Researcher: The target is a TIGR03067 domain-containing protein.

Target sequence: MEKNHPLPEIEGNWQVIRAELGGQPMPADAAEHVELRFSAQNYEVRFGAEATDEGTYQIDQKAPFLEIAMTGMKGVNEGKTIPGILQLKGDRLRICYALETEQAPSDFSAPAGTLNYLASYRRKP

Starting binder: MSELERAVAEALEEAERHLDEFDEPTRRFLEAARSSLESGEATPRQLGALAMFLKPINYARRNR

Folding the sequences together gives this model.
Amino acid sequence: MEKNHPLPEIEGNWQVIRAELGGQPMPADAAEHVELRFSAQNYEVRFGAEATDEGTYQIDQKAPFLEIAMTGMKGVNEGKTIPGILQLKGDRLRICYALETEQAPSDFSAPAGTLNYLASYRRKP
Amino acid sequence: MSELERAVAEALEEAERHLDEFDEPTRRFLEAARSSLESGEATPRQLGALAMFLKPINYARRNR
């Protein structure tokens, strides 16, 4: 039997709607090819049919935001644990990652001068 | 040169061969990425972040 999942609603496939990194937006036609899958305790990031980042995730129920830690096992983030915050409402998900620090971001922003990655997703059918 | 740095360099070189196919915001991102890579000071986390953007940029172009 699966152990308690603090946010089982996050499981599924998520299509990036918008992303930015340190104030630089991802081009819309590139974003439409980026998908994020959560399944059990694993995540997978794909560009079209190609998996490019895979690993595990853990969610902590903290205030004021839920925190997520993604630990890369294969791909561009292999060997790294990336802290973030998230917000899930129905079929919409936002995640803000701090790619350079060990502490999760304090808000859902990715301003210039940071290495914060803010992504908004819609659940795929 | 690390494997990650080499992968970022290759992805950036591919995008740069096709600059005329990108809009201005994308070209500005590519210029910033080139500057960061050439600085020699990009950390593994910074290189990973660059790859997270470069790979889908190249994928989208190839699949137009």

Modeller: Every structure and binding effect here is computed rather than measured.

Researcher: The first step puts p.Pro44Asp, p.Ala51Asp, p.Pro56Met and p.Tyr59Thr into the binder's helix 3. Pro44 has a backbone hydrogen bond to target Lys80, and Ala51 grazes target Val76. Pro56 rests on target Ala30, Val34 and Phe47, and Tyr59 on target His33, Phe47 and Gly48. Would these mutations hurt how the binder sticks?

Modeller: Yes, they're predicted to hurt. No reliable bound arrangement emerges. Disturbing the nonpolar fit around target Phe47 may contribute, but no mutation can be singled out.

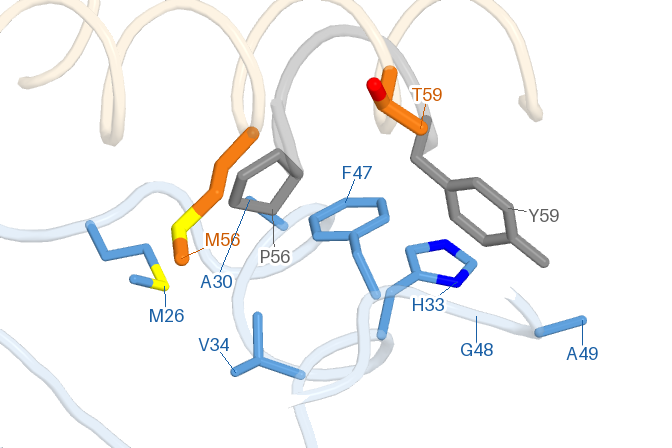
Binder p.Pro56Met and p.Tyr59Thr near target Ala30, His33, Val34 and Phe47, with old side chains gray, new ones orange and target residues blue. Here and below, any dashes link polar atoms that lie close in one sampled model; the text follows the consensus of the predictions, so the two can differ.

Researcher: Back on the starting binder, take p.Thr43Asp in a loop, with p.Gln46Ile, p.Phe53Ile and p.Ile57Val in helix 3. Thr43 has no lasting contact, Gln46 meets target Leu115, Phe53 lies against target Glu20, Leu21, Met26 and Tyr117, and Ile57 against target Pro27. Could these boost affinity?

Modeller: No, they likely reduce binding. The binder can't be placed with confidence, perhaps partly because smaller side chains at 53 and 57 cover less hydrophobic surface.

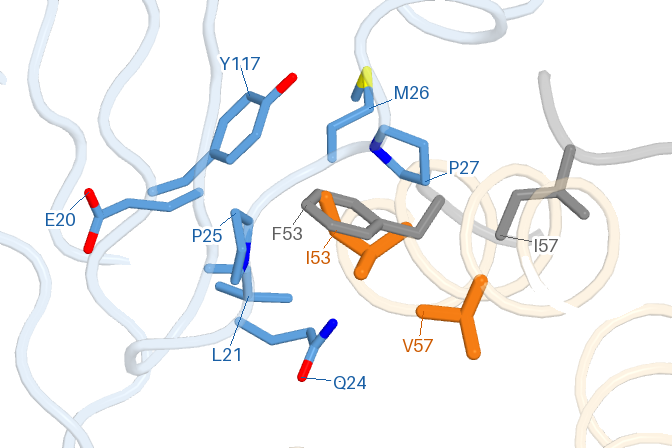
Binder p.Phe53Ile and p.Ile57Val near target Leu21, Met26, Pro27 and Tyr117.

Researcher: Binder Leu30, in helix 2, has no regular partner on the target. Does p.Leu30Val favour binding or disfavour it?

Modeller: Neither, the prediction suggests. Valine also stays out of the interface, which probably explains it. The starting binder remains the incumbent.

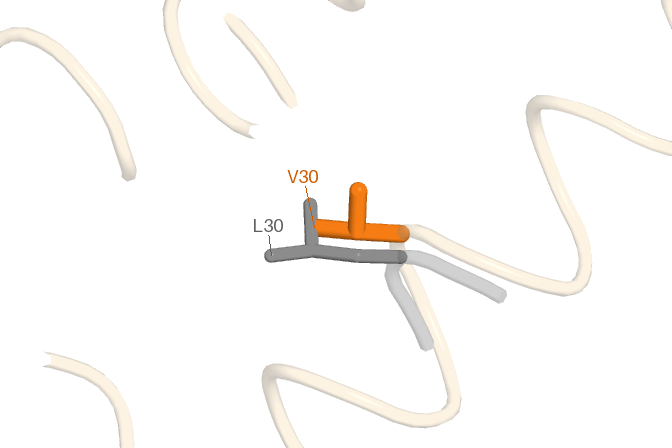
Binder p.Leu30Val, with no target residue close enough to draw.

Researcher: I only have budget for variants that improve binding. Does p.Ala49Asn qualify? This helix 3 alanine sits against target Leu21 and Leu115.

Modeller: It doesn't; predicted binding goes down. There's no dependable pose to inspect, but a larger, polar amide plausibly fits poorly against those leucines.

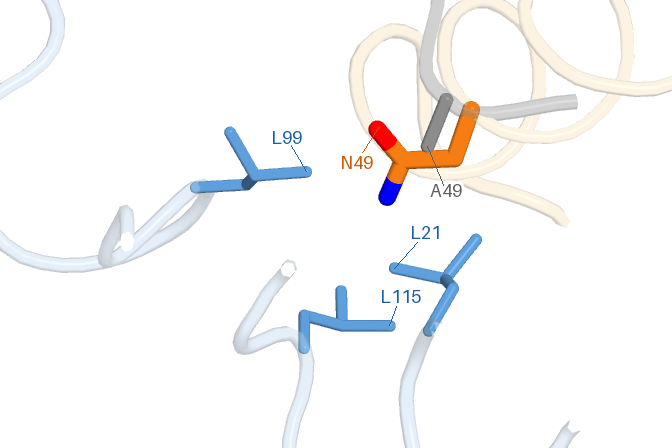
Binder p.Ala49Asn near target Leu21, Leu99 and Leu115.

Researcher: How's binding affected by p.Gln46Met, p.Ala49Arg, p.Ala51Met and p.Arg64Leu? Gln46 and Ala49 share target Leu115, Ala49 also meets target Leu21, and Ala51 brushes target Val76. Arg64, in the binder's tail, forms a salt bridge with target Asp29.

Modeller: Negatively, by prediction, and the placement becomes uncertain. Crowding at 49 would fit the asparagine result, though removing the salt bridge or adding the methionines could also matter.

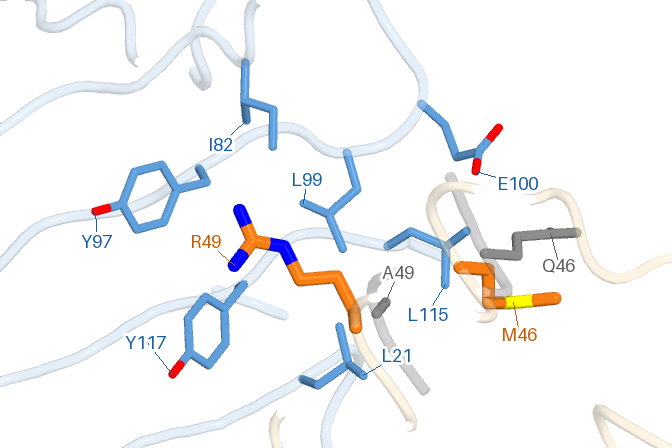
Binder p.Ala49Arg and p.Gln46Met near target Leu21, Leu99, Glu100 and Leu115.

Researcher: Ala60, late in helix 3, lies against target Asp29 and Ala30. Would p.Ala60Arg hurt binding?

Modeller: Yes, it's predicted to hurt, leaving no convincing complex. Arginine beside an aspartate looks attractive, but this spot may lack room for a long side chain.

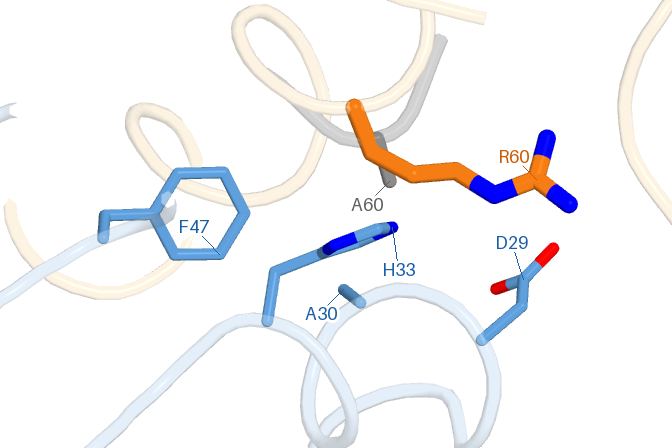
Binder p.Ala60Arg near target Asp29, Ala30, His33 and Phe47.

Researcher: Could p.Phe53Asn boost affinity? It replaces the ring contacting target Glu20, Leu21, Met26 and Tyr117.

Modeller: No, it likely reduces binding, and no pose is trustworthy. Since this mutation comes alone, it suggests that a small polar group can't replace the ring on this largely hydrophobic patch.

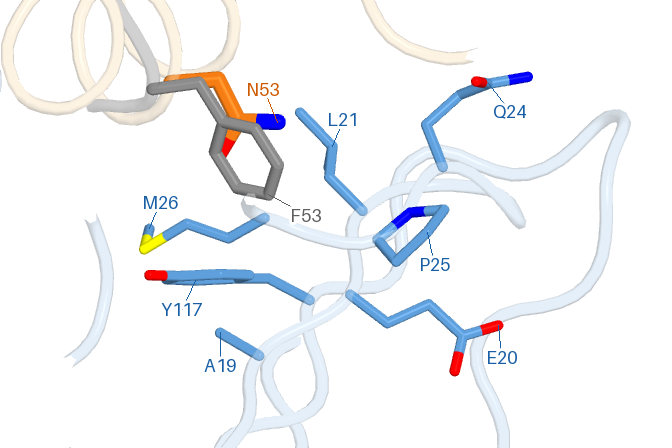
Binder p.Phe53Asn near target Glu20, Leu21, Met26 and Tyr117.

Researcher: Now p.Thr43Tyr changes the loop residue without a stable contact, while p.Phe53Val replaces that ring on target Leu21 and Met26. Does the pair favour binding or disfavour it?

Modeller: Disfavours it, in the model. The binding geometry is unresolved. Valine may be too short despite being hydrophobic, although its effect isn't separated from the loop mutation.

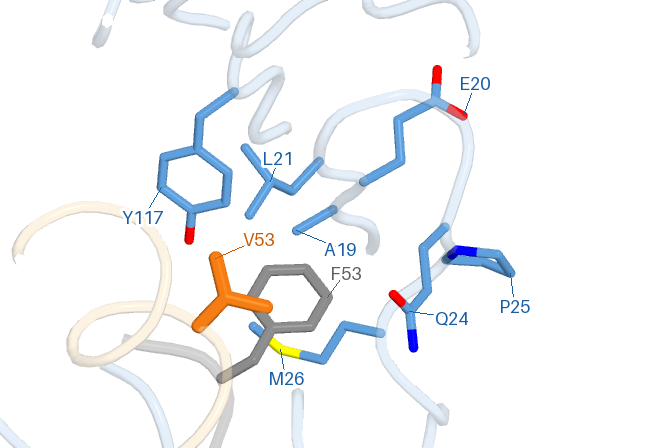
Binder p.Phe53Val near target Leu21, Met26 and Tyr117.

Researcher: Leu4, in the binder's helix 1, only skims target Lys80, and binder Thr43 has no consistent partner. Does p.Leu4Asn with p.Thr43Glu qualify for my budget?

Modeller: It doesn't; predicted binding is flat. Neither new residue engages the target, and binder Ala49 loses target Leu115. These peripheral positions seem to tolerate polar groups without benefiting here.

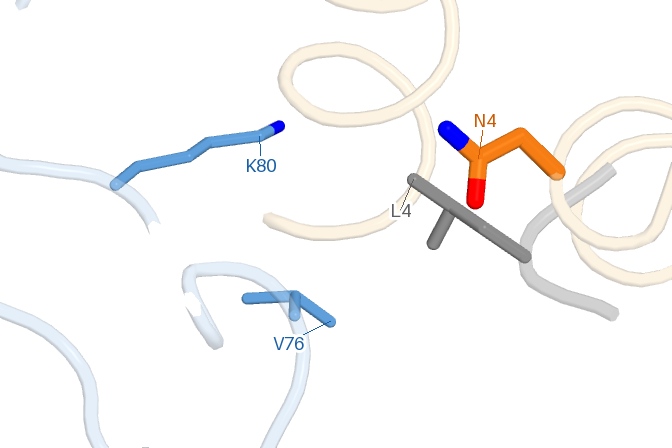
Binder p.Leu4Asn near target Val76 and Lys80.

Researcher: How's binding affected by p.Phe53Ile with p.Ala60Glu? Phe53 covers the patch around target Leu21 and Met26, and Ala60 adjoins target Asp29 and Ala30.

Modeller: Negatively, the prediction says, with no well-defined complex. Isoleucine lacks the broad ring, and glutamate might crowd or repel target Asp29. Either could contribute. The starting binder is still the incumbent.

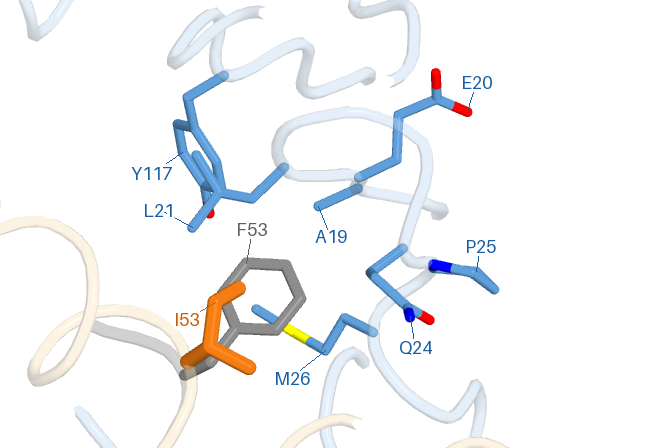
Binder p.Phe53Ile near target Glu20, Leu21, Met26 and Tyr117.

Researcher: Ile57, in helix 3, leans on target Pro27. Would p.Ile57Leu hurt how the binder sticks?

Modeller: No, it's predicted to help a lot, actually, and this becomes the incumbent. Leu57 still meets Pro27. Binder Phe29 gains target Leu21, binder Met52 gains target Leu99, and binder Arg45 forms a salt bridge with target Glu102. Meanwhile binder Thr26 leaves Pro27, and binder Phe53 leaves target Glu20 and Tyr117. The benefit may come from the whole interface resettling, as the local contact doesn't explain it.

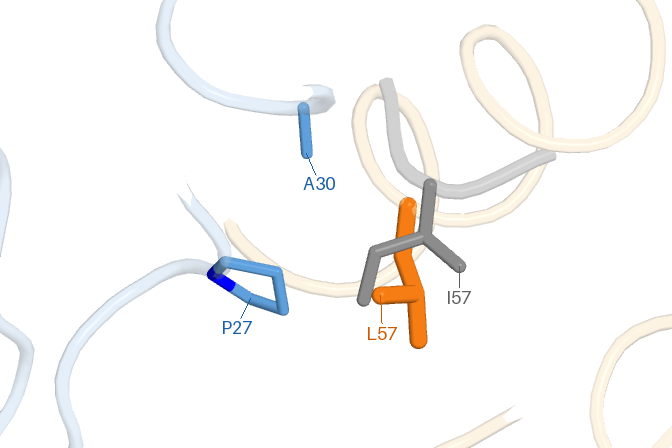
Binder p.Ile57Leu near target Pro27 and Ala30.

Researcher: On that incumbent, could p.Leu4Lys, p.Ala51Leu, p.Phe53Tyr and p.Lys55Gly boost affinity? Leu4 grazes target Val76 and Lys80. In helix 3, Ala51 contacts target Val76, Phe53 covers target Leu21, Gln24, Pro25 and Met26, and Lys55 lies along target Phe47 and Val76.

Modeller: Yes, they're predicted to boost binding, and all four carry forward. Tyr53 keeps the ring's contacts and adds hydrogen bonds to target Gln24 and the Pro25 backbone. Lys4 hydrogen-bonds to the target's Val76 backbone, though near the like charge of Lys80. Leu51 rests on Val76, while Gly55 hardly reaches Phe47.

Binder Arg45 trades packing against target Leu99 for Lys80, binder Pro44 loses its bond to Lys80, and binder Phe29 leaves target Leu21. The new hydrogen bonds plausibly outweigh the losses, but the credit belongs to the set.

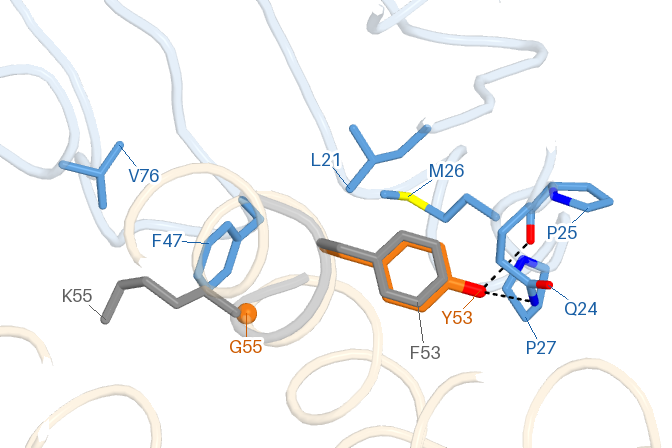
Binder p.Phe53Tyr and p.Lys55Gly near target Leu21, Gln24, Pro25, Met26, Phe47 and Val76.

Researcher: Binder Gln46 now hydrogen-bonds to target Glu100 and lies against target Leu115. Does p.Gln46Asp favour binding or disfavour it?

Modeller: Strongly disfavours it, by prediction. Asp46 loses the hydrogen bond and scarcely reaches Leu115. Packing also lapses between binder Arg45 and target Lys80, and between binder Tyr53 and target Pro25. Aspartate is probably too short, and its charge ill suited to Glu100.

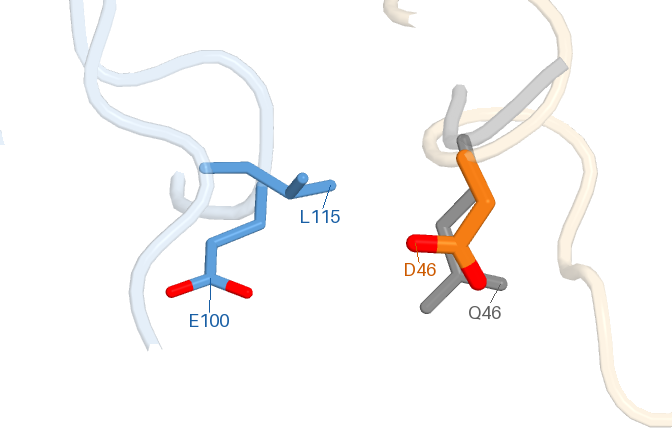
Binder p.Gln46Asp near target Glu100 and Leu115.

Researcher: Met52, midway along helix 3, nestles against target Leu99 and Tyr117. Does p.Met52Phe qualify as an improvement?

Modeller: It doesn't; computed binding goes down. Phe52 keeps Tyr117 but loses Leu99, and binder Arg45 loses both target Lys80 and its hydrogen bond to the Leu99 backbone. Flexible methionine may follow this surface better than a rigid ring.

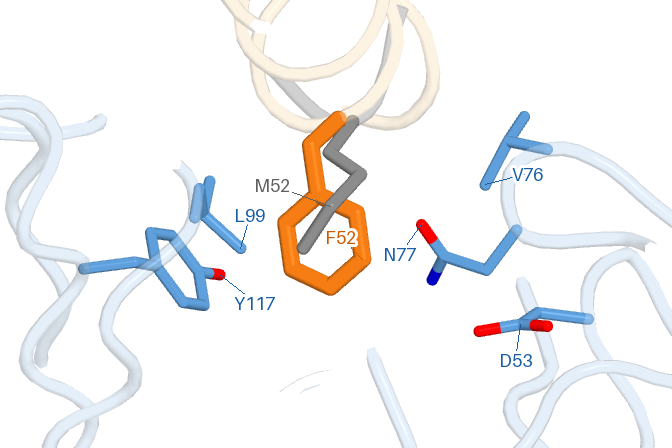
Binder p.Met52Phe near target Val76, Asn77, Leu99 and Tyr117.

Researcher: How's binding affected by p.Lys4Arg, p.Pro25Ala, p.Phe29Ala and p.Arg64Thr? Lys4 bonds to the target's Val76 backbone. In the binder's helix 2, Pro25 brushes target Gln24 and Phe29 rests on it. Arg64 pairs with target Asp29.

Modeller: Very negatively, in the model. The residues at 4, 25 and 29 keep their contacts, but Thr64 drops the salt bridge. Binder Ala49 and Tyr53 both lose target Leu21, and binder Arg45 loses target Lys80, although binder Tyr59 gains target Glu50. Weaker attachment at Leu21 and Asp29 may explain the fall.

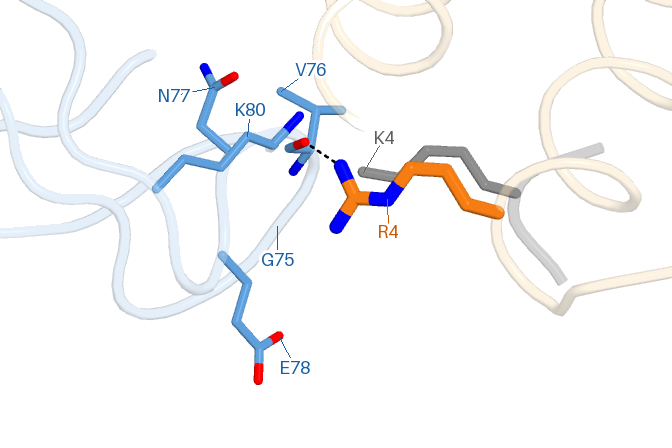
Binder p.Lys4Arg near target Val76, Asn77 and Lys80.

Researcher: In helix 3, Gly48 just reaches target Val76, and Leu57 sits on target Pro27. Would p.Gly48Ala with p.Leu57Ile hurt binding?

Modeller: No, the pair is expected to help, actually, and gives the new incumbent. Ala48 lightly contacts target Val76 and Asn77. Ile57 meets target Ala30 as well as Pro27, while binder Ala60 loses target Asp29. This restores the original isoleucine, so leucine's earlier advantage may depend on its surroundings. Alternatively, alanine may steady the helix enough to cover the cost of reverting.

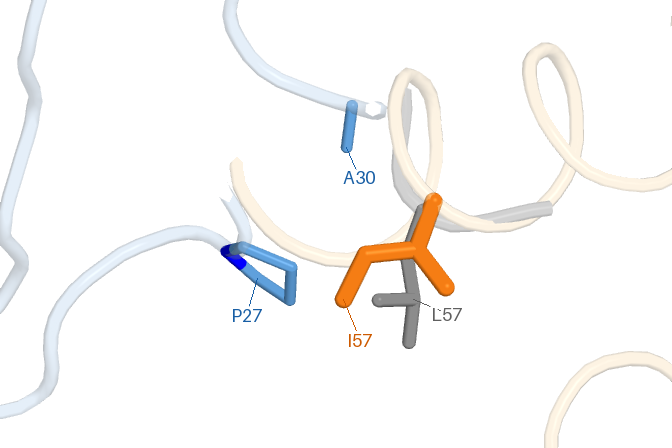
Binder p.Leu57Ile near target Pro27 and Ala30.

Researcher: Could p.Phe29Gln, p.Ala48Lys, p.Leu51Phe and p.Arg61Val boost affinity from there? Phe29 lies on target Gln24, Ala48 skims target Val76 and Asn77, and Leu51 contacts Val76. Arg61, in helix 3, now forms the salt bridge with target Asp29.

Modeller: No, they likely reduce binding sharply. Gln29 adds a hydrogen bond to Gln24 as binder Thr26 loses its own. Phe51 keeps Val76, and Lys48 only grazes target Asn77, Lys80, Ile82 and Leu99. Val61 loses the salt bridge, though binder Arg64 takes it over. Binder Arg45 and Ala49 lose target Lys80 and Leu115, respectively. Lysine among hydrophobic and positive neighbours is one possible cause.

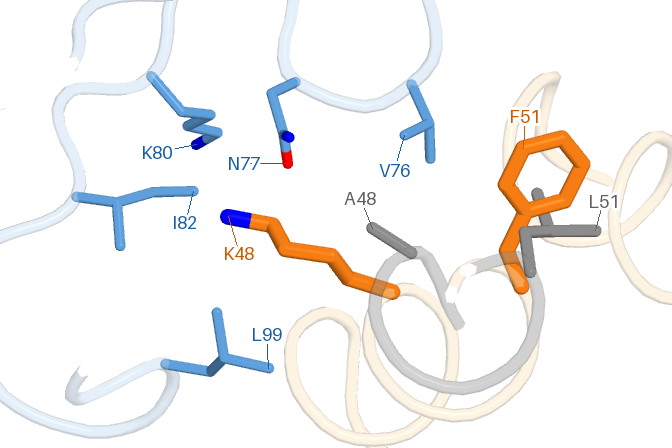
Binder p.Ala48Lys and p.Leu51Phe near target Val76, Asn77, Lys80, Ile82 and Leu99.

Researcher: Consider p.Thr43Arg, p.Gln46Asp, p.Tyr53Met and p.Arg61Asn. Thr43 brushes target Glu100, while Gln46 bonds to it and meets target Leu115. Tyr53 covers target Leu21 and Met26 and bonds to target Gln24 and Pro25. Arg61 pairs with target Asp29. Does this step favour binding or disfavour it?

Modeller: Disfavours it, as modelled. Arg43 gains a salt bridge to Glu100, but Asp46 retains only a faint touch on Leu115, Met53 packs without hydrogen bonds, and Asn61 disengages. Binder Thr26, Arg45 and Ala49 lose the same contacts as in the previous step. The new bridge apparently can't offset all that.

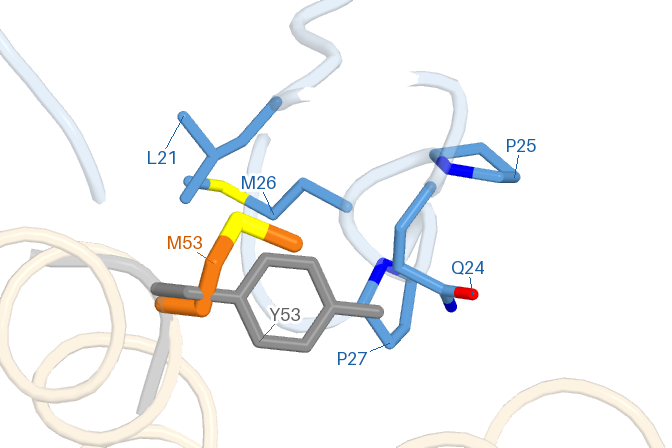
Binder p.Tyr53Met near target Leu21, Gln24, Pro25 and Met26.

Researcher: Does p.Ala15Gly with p.Tyr53His earn a place in my budget? Ala15, in helix 1, has no persistent target contact, while Tyr53 engages target Leu21 and Gln24 through Met26.

Modeller: It doesn't; predicted binding drops steeply. His53 keeps Leu21 and Met26 and bonds to the Gln24 backbone, but loses target Pro25. Binder Thr26, Ile57 and Arg61 lose their links to target Gln24, Ala30 and Asp29, respectively. Histidine may lack tyrosine's reach, and glycine may loosen helix 1.

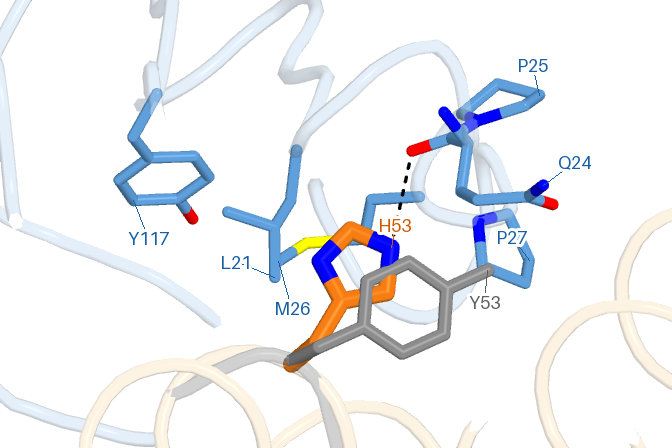
Binder p.Tyr53His near target Leu21, Gln24, Pro25 and Met26.

Researcher: Which design comes out best overall?

Modeller: The incumbent carrying p.Leu4Lys, p.Gly48Ala, p.Ala51Leu, p.Phe53Tyr and p.Lys55Gly, with isoleucine back at 57. It's predicted to bind far better than the start, with a confidently modelled interface.

Final binder: MSEKERAVAEALEEAERHLDEFDEPTRRFLEAARSSLESGEATPRQLAALLMYLGPINYARRNR

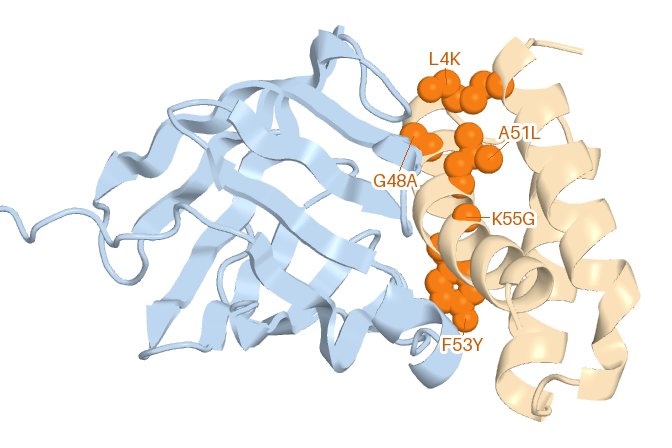
The final complex, with the target pale blue, the binder pale orange and side chains that differ from the start as orange spheres.

Researcher: What does this target want from a binder?

Modeller: The predictions favour an interface carried by helix 3, with a hydrophobic middle and polar ends. At binder position 53 they favour a large aromatic ring over target Leu21 and Met26, with tyrosine also bonding to target Gln24 and Pro25. They favour flexible methionine at 52 against target Leu99 and Tyr117, and small alanines at 49 and 60. Leucine or isoleucine at 57 covers target Pro27, while binder Pro56 and Tyr59, only changed as part of a group, meet target Phe47.

At the ends, the favoured design pairs binder Gln46 with target Glu100, binder Arg45 with target Glu102, and binder Arg61 with target Asp29. Binder Lys4, Ala48 and Leu51 gather around target Val76, though their support, like that for Gly55, comes only from combined mutations.

The clearest things to avoid are aspartate at 46, asparagine at 49 or 53, phenylalanine at 52 and arginine at 60, each predicted to weaken binding on its own. Combined steps also caution against aliphatic residues or histidine at 53, and long charged side chains at 48 or 49.